# Designing an antibody against ribosomal RNA large subunit methyltransferase H

The target is ribosomal RNA large subunit methyltransferase H from Bacillota: MKFKVFAVGDKIEKFYLEAIKEYEKRLSRYCDIKLIHIKKEEQLQSKLRSNSFVIAVSTTEQPISSEDLASKIDNWALTGSSDVSIVIGGNDFPHHDIVTLSQMEMDVGLKTTILFEQVYRAYRIINNHPYHK

The starting Fv has a heavy chain (HC) and a light chain (LC), each numbered sequentially: VH: EVQLQESGPSLVKPSQTLSLTCSVTGDSISSGGWSWIRKFPGNKLEYMGYISSTGRTRYHPSLKSRISITRDTSKNQYYLQLNSVTTEDTATYYCARSAVPYWGQGTSVTVSS VL: DIVLTQSPATLSVTPGDSVSLSCRASQSIHMYLHWYQQKSHESPRLLIKYANQSMSGIPSRFSGSGSGTDFTLSINSVETEDFGMYFCQQTNKTPFTFGGGTKLEIK

Predicted complex (target, then binder):
Amino acid sequence: MKFKVFAVGDKIEKFYLEAIKEYEKRLSRYCDIKLIHIKKEEQLQSKLRSNSFVIAVSTTEQPISSEDLASKIDNWALTGSSDVSIVIGGNDFPHHDIVTLSQMEMDVGLKTTILFEQVYRAYRIINNHPYHK
Amino acid sequence: EVQLQESGPSLVKPSQTLSLTCSVTGDSISSGGWSWIRKFPGNKLEYMGYISSTGRTRYHPSLKSRISITRDTSKNQYYLQLNSVTTEDTATYYCARSAVPYWGQGTSVTVSS
Amino acid sequence: DIVLTQSPATLSVTPGDSVSLSCRASQSIHMYLHWYQQKSHESPRLLIKYANQSMSGIPSRFSGSGSGTDFTLSINSVETEDFGMYFCQQTNKTPFTFGGGTKLEIK
């Protein structure tokens, strides 16, 4: 399972990058996940592979539970969607599904940190490893 | 090229266990997930369950109490066990790579006295 | 369980006709819909994944459209090798489910 997390925005504060790196390290036993910082949205289209499965993170739908996110990740692995692109901070790009973590507006660095933690939590749920209560 | 071949009995008596083998060539069964799907008379398809690249299983809720999917990585094979079969389990059984792209040829199984 | 209803059950056409096959979901499945072809004595073959992504090697006369609950497989200028069964499958929620199929047959 491979995730590319595209964070679209001018800046990601260093303390968010440090937190993201910690979850990236913890996730290495479950998947290949990496952060790709995009400063301008128009650069996003050229970086999305045409055959990748694309998820938009938005504020416009009902928030997903940690259990439902785990179920989505498990289903993606099953259906041969082994290369998943998750986009945070973009507005106008092609995508296959939408995930809402929160309806609150947040800094892109914070949203990205939350996404990494929730992907980690999802793998703890999927594998019945202690972490999720 | 990945190839999948089902093998096992074509006739099983009610209340017995149906046991099928899927032999995989052209890829390691440790590299991905593997599924069992069945087609009933009348062209109705049912996704039965899978085993992941790490050996974790997920089953259709209606089958959960009597299905088992296992693997032997040294033989590059994975297996279906379906306990306590009835005539309603009569179907063509397919093994498949993940839920989507590569299906075996199918094996017909009749459950009858 | 998410029910997929395919219509029509049978579609009789002459080679060269353009046709549309319908798949309707009992609740939103977003774009988690896949189309298969199964010819006599063959295993199912994936044509379209995620509603509209054609698989490599699939003829361009096949196309998929729709999202949410209503989905269509279109075949422009049906050829003789296209006759057979067509199934839709959803992978939005477990258990994954299939439609009942549409038989495409020669008129």

All structures and binding outcomes here come from computation, and none has been measured.

## CDR-H2 and the light-chain aromatics

What does HC Y50→P + R58→N do to the starting design? It is predicted to bind far more weakly. In CDR-H2, Y50 hydrogen-bonds to target D74 and rests against L78, while R58 forms a salt bridge with D74. Proline lacks the hydroxyl and asparagine the charge, and proline may also strain the backbone. The variant cannot be placed reliably, so these explanations are inferences. The starting design remains the template, the best design so far.

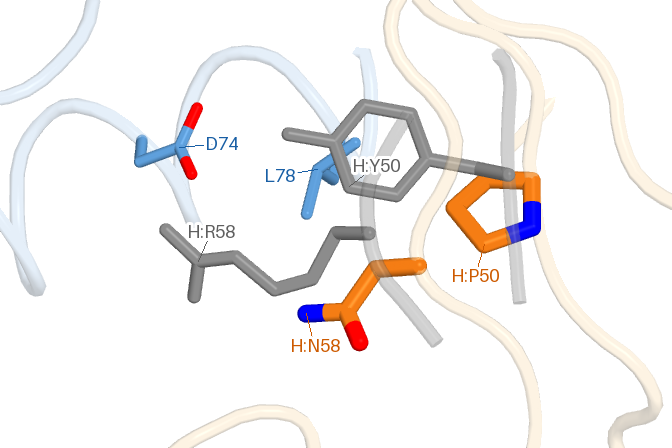
HC Y50→P + R58→N near target D74 and L78, with old side chains gray, new ones orange and target residues blue. These views use one predicted model apiece and draw its polar contacts as dashes; some don't hold up in repeat predictions, and the text doesn't count them.

How does HC R56→L + LC Y32→W fare? It ranks far worse, and the template stays. HC R56 in CDR-H2 pairs with target D74 and touches I126, and leucine cannot keep that charge pairing. LC Y32 in CDR-L1 lies against target F53, W76 and D97, hydrogen-bonding to the last two. Tryptophan is bulkier and has no hydroxyl. With no dependable pose, either mutation could be responsible.

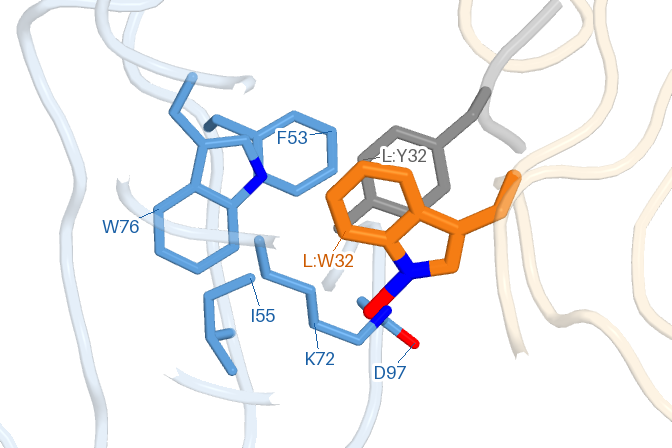
LC Y32→W beside target F53, I55, K72, W76 and D97.

What about HC Y50→F + S98→H + LC Y32→W + F96→T? This is a much poorer predicted binder and is set aside. It removes the hydroxyls behind the hydrogen bonds of HC Y50, LC Y32 and HC S98, the last reaching from CDR-H3 to the backbone of target L78. Threonine also replaces the CDR-L3 ring that covers target N75, L78 and T79. The modelled complex is too uncertain to show which loss matters.

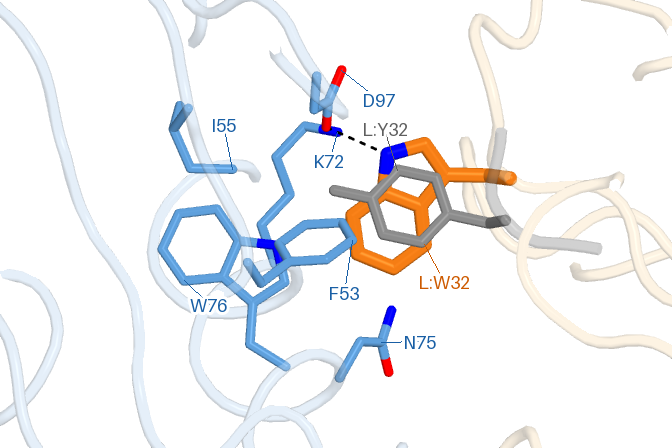
LC Y32→W with target F53, I55, K72, N75, W76 and D97.

## CDR-H3, CDR-L2 and the end of the target helix

What follows from HC S98→L + A99→E + V100→G + LC Y50→V? The variant is expected to be a far weaker binder, leaving the template unchanged. In CDR-H3, L98 touches target L78 without serine's hydrogen bond, E99 meets G80 in place of a backbone bond to L78, and G100 gives up valine's contact with T79. In CDR-L2, V50 still touches target F53 but loses tyrosine's hydrogen bonds to T79 and S81. Together, these losses probably loosen the hold where the helix turns into a loop.

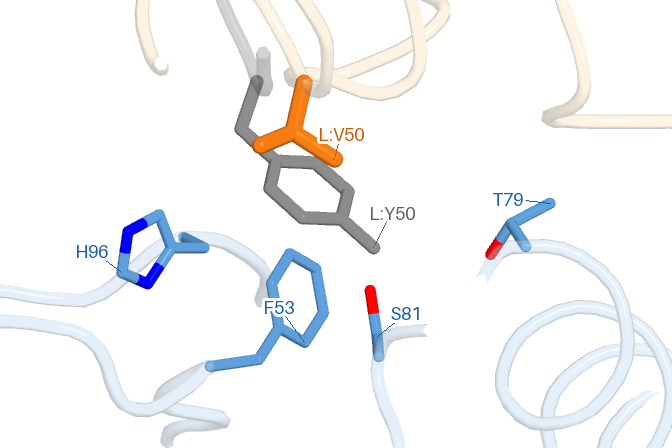
LC Y50→V near target F53, T79, S81 and H96.

Where does HC R56→N + R58→S + S98→L + LC T91→Q rank? It ranks far worse and is dropped. Both CDR-H2 salt bridges to target D74 become impossible, and leucine cannot make the hydrogen bond of HC S98. LC T91 in CDR-L3 sits against target T79, where a longer glutamine may fit badly. No trustworthy pose emerges to test these ideas.

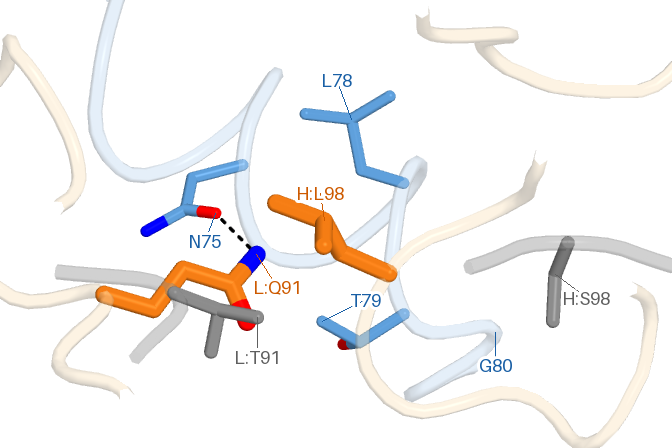
LC T91→Q and HC S98→L around target N75, L78, T79 and G80.

How does HC R56→N + LC Y50→E compare? It is predicted to bind much worse, so the template stands. Asparagine removes a charge partner of target D74. Glutamate puts a flexible, charged group where tyrosine's ring lies on target F53 and S81. Either could hurt, but the variant's position on the target is unresolved.

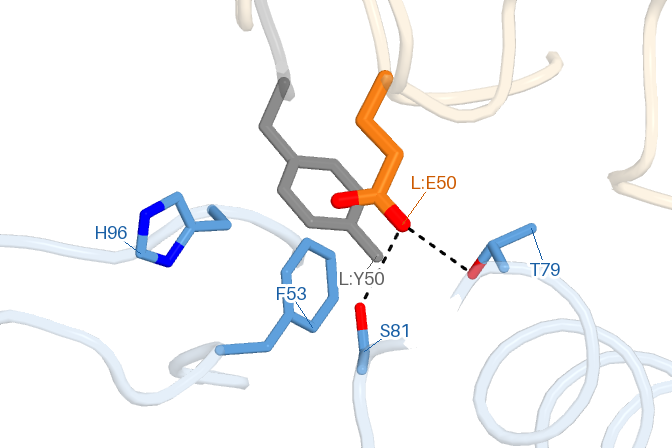
LC Y50→E beside target F53, T79, S81 and H96.

What is the effect of HC Y50→N + S98→D? The pair is predicted to bind more tightly and becomes the template. HC N50 still touches target L78 but no longer bonds to D74, and HC D98 only grazes L78 and T79. HC R58 gains a hydrogen bond to target N75, while HC A99 loses its backbone bond to L78. These contacts do not explain the gain, though they suggest that the original hydrogen bonds at HC 50 and 98 are dispensable.

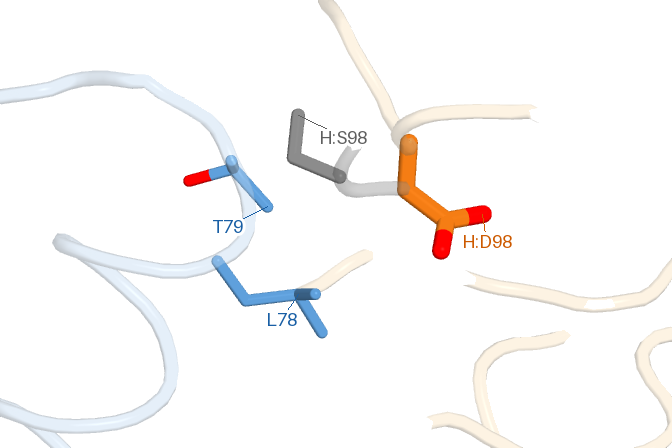
HC S98→D near target L78 and T79, with the old binder laid onto the new pose.

## CDR-H1 and the light-chain loops

What happens with HC G33→F + N50→Y + R58→Y + LC Q53→I? This is a better predicted binder, and all four mutations enter the template. In CDR-H1, F33 lays a ring on target A77 and L78, which glycine hardly reaches. The restored HC Y50 rests on L78, while HC Y58 loses arginine's bond to N75 and finds no lasting partner. In CDR-L2, I53 trades a hydrogen bond to target H96 for packing against N51, F53 and H96.

Nearby, LC N52 now bonds to H96, LC T91 makes a backbone bond to N75, and HC A99 regains its bond to L78. LC H30 loses contact with target D97, and LC F96 with N75. Added nonpolar packing plausibly helps, but no mutation can be credited alone.

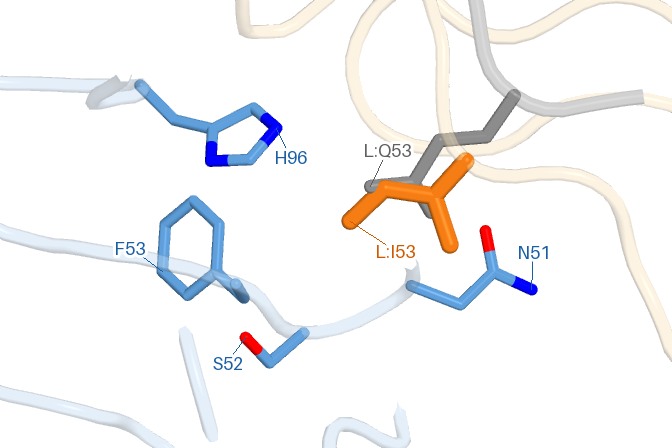
LC Q53→I among target N51, S52, F53 and H96.

How does HC F33→I + D98→G + LC Y32→F + T91→K perform? It is expected to be a much weaker binder and is not kept. HC 33 loses its ring over target A77 and L78, and HC 98 loses the side chain now touching G80. LC F32 lacks the hydroxyl for bonding to W76 and D97, and LC K91 brings a long, charged side chain toward T79. The pose is too doubtful to separate these effects.

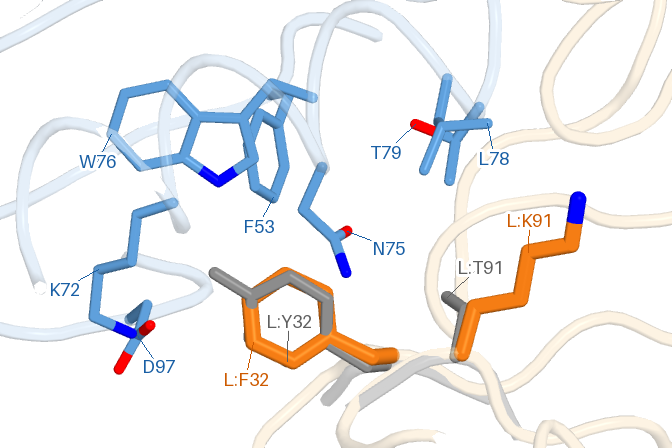
LC Y32→F + T91→K near target F53, K72, N75, W76, L78, T79 and D97, with the variant laid onto the earlier design's pose.

And HC F33→H + LC Y32→N + N52→K + F96→Q? The set ranks far worse, and the template holds. Three aromatic residues give way to smaller or more polar ones, probably weakening the packing on target A77, L78, F53 and W76. Lysine also replaces the CDR-L2 asparagine that bonds to target H96. No reliable complex is available to check this reading.

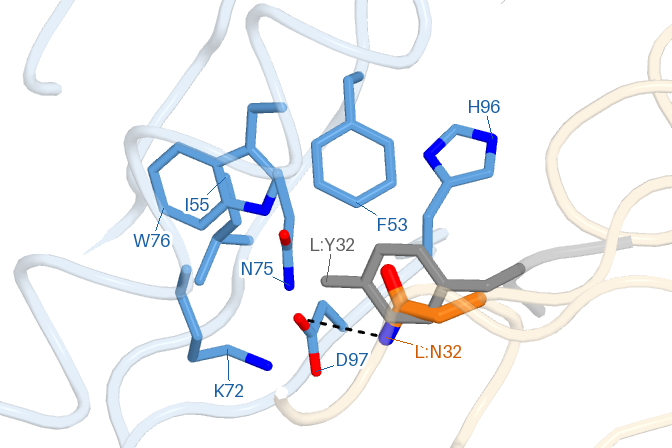
LC Y32→N with target F53, I55, K72, N75, W76, H96 and D97.

What comes of HC R56→P + LC Y32→F? The variant is predicted to bind far more weakly and is discarded. Proline removes the salt bridge to target D74 and may distort CDR-H2. Phenylalanine keeps the ring but cannot hydrogen-bond to target W76 or D97. The hydroxyl may matter, but the accompanying proline and an uncertain pose leave that open.

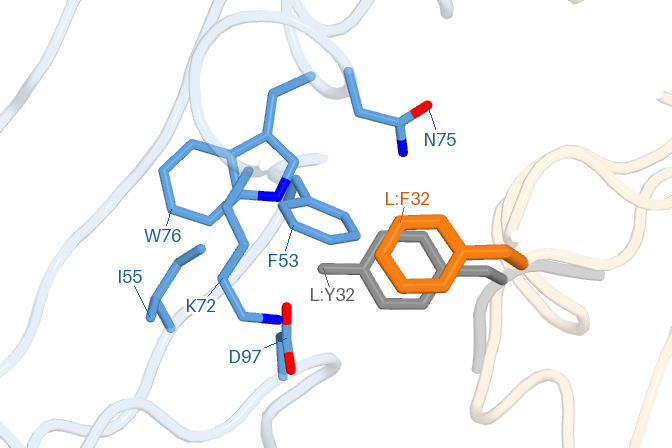
LC Y32→F beside target F53, I55, K72, N75, W76 and D97.

## CDR-L3 and the edges of the interface

What does HC I29→V + LC T91→V change? It is predicted to bind better and becomes the template. HC 29 in CDR-H1 makes no persistent target contact before or after. LC V91, shaped like threonine but nonpolar, keeps the backbone bond to target N75 and the packing on T79. LC H34 and the framework residue LC K49 gain hydrogen bonds to the backbones of target T79 and G80, respectively. LC F96 picks up contact with T79 as HC V100 loses it. The light chain may be seating more snugly, though an indirect effect of HC V29 is possible.

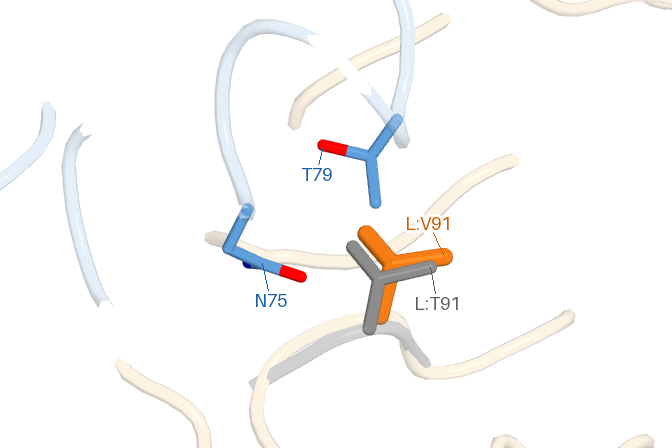
LC T91→V next to target N75 and T79.

How does HC P101→D + LC N92→L rank? It ranks about the same, so the template is retained. HC 101 in CDR-H3 has no stable target contact as either residue, and LC 92 in CDR-L3 only brushes target N75 in both forms. Their peripheral positions probably explain why such different chemistry has so little effect.

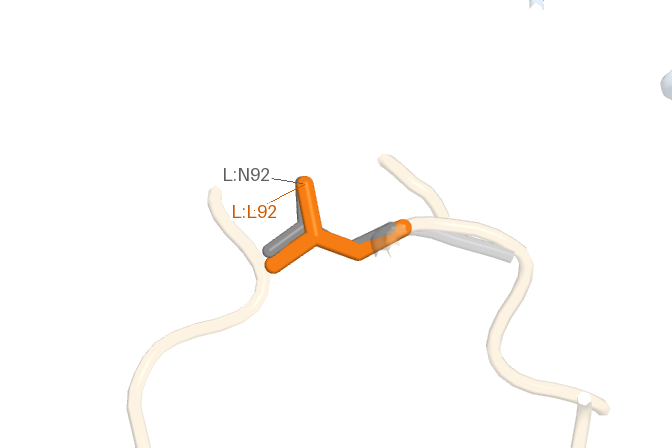
LC N92→L, with no target residue close enough to draw.

What is the result of HC Y50→F + LC I53→L? Predicted binding is essentially unchanged, and the template stays. HC F50 rests on target L78 just as tyrosine does, suggesting the hydroxyl is unnecessary here. LC L53 keeps the contacts with target N51, F53 and H96 and adds S52, with no evident benefit.

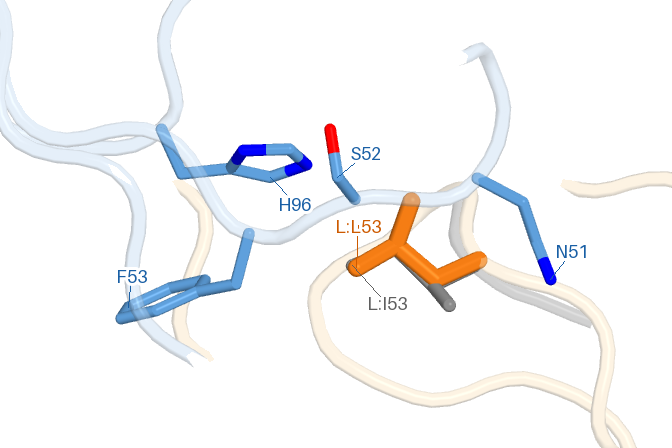
LC I53→L among target N51, S52, F53 and H96.

## What the target wants from a binder

The best design carries HC I29→V + G33→F + R58→Y + S98→D + LC Q53→I + T91→V. It ranks far better than the start, and its interface is predicted with confidence: VH: EVQLQESGPSLVKPSQTLSLTCSVTGDSVSSGFWSWIRKFPGNKLEYMGYISSTGRTYYHPSLKSRISITRDTSKNQYYLQLNSVTTEDTATYYCARDAVPYWGQGTSVTVSS VL: DIVLTQSPATLSVTPGDSVSLSCRASQSIHMYLHWYQQKSHESPRLLIKYANISMSGIPSRFSGSGSGTDFTLSINSVETEDFGMYFCQQVNKTPFTFGGGTKLEIK

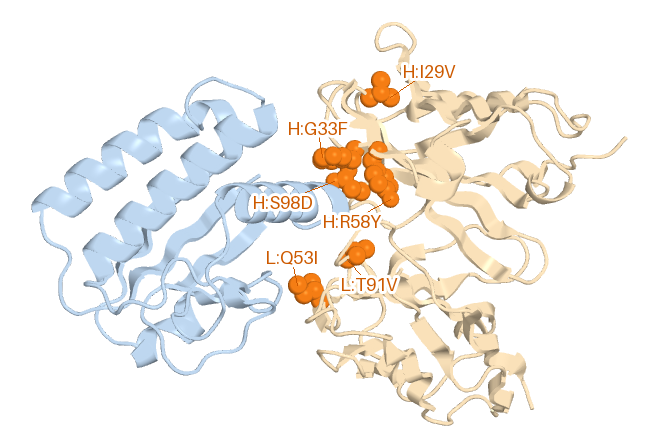
The whole final complex, with the target pale blue, the binder pale orange and side chains that differ from the start as orange spheres.

The predictions favor nonpolar cover for target A77, L78 and T79, supplied by rings at HC 33, HC 50 and LC 96 and a compact valine at LC 91. They favor arginine at HC 56 opposite target D74, whereas HC 58 can do without its charge. Tyrosines at LC 32 and LC 50 combine packing on target F53 with hydrogen bonds, the first to W76 and D97, the second to T79 and S81. LC H34 and K49 bond to the target backbone at T79 and G80. Near target H96, LC N52 supplies a hydrogen bond, LC M31 packs, and either isoleucine or leucine suits LC 53.

The predictions argue against replacing HC R56, LC Y32, LC Y50 or LC F96, putting proline in CDR-H2, or placing a long polar side chain at LC 91. Every such variant ranks far worse, but each also carries other mutations, so the cost of any single change remains uncertain.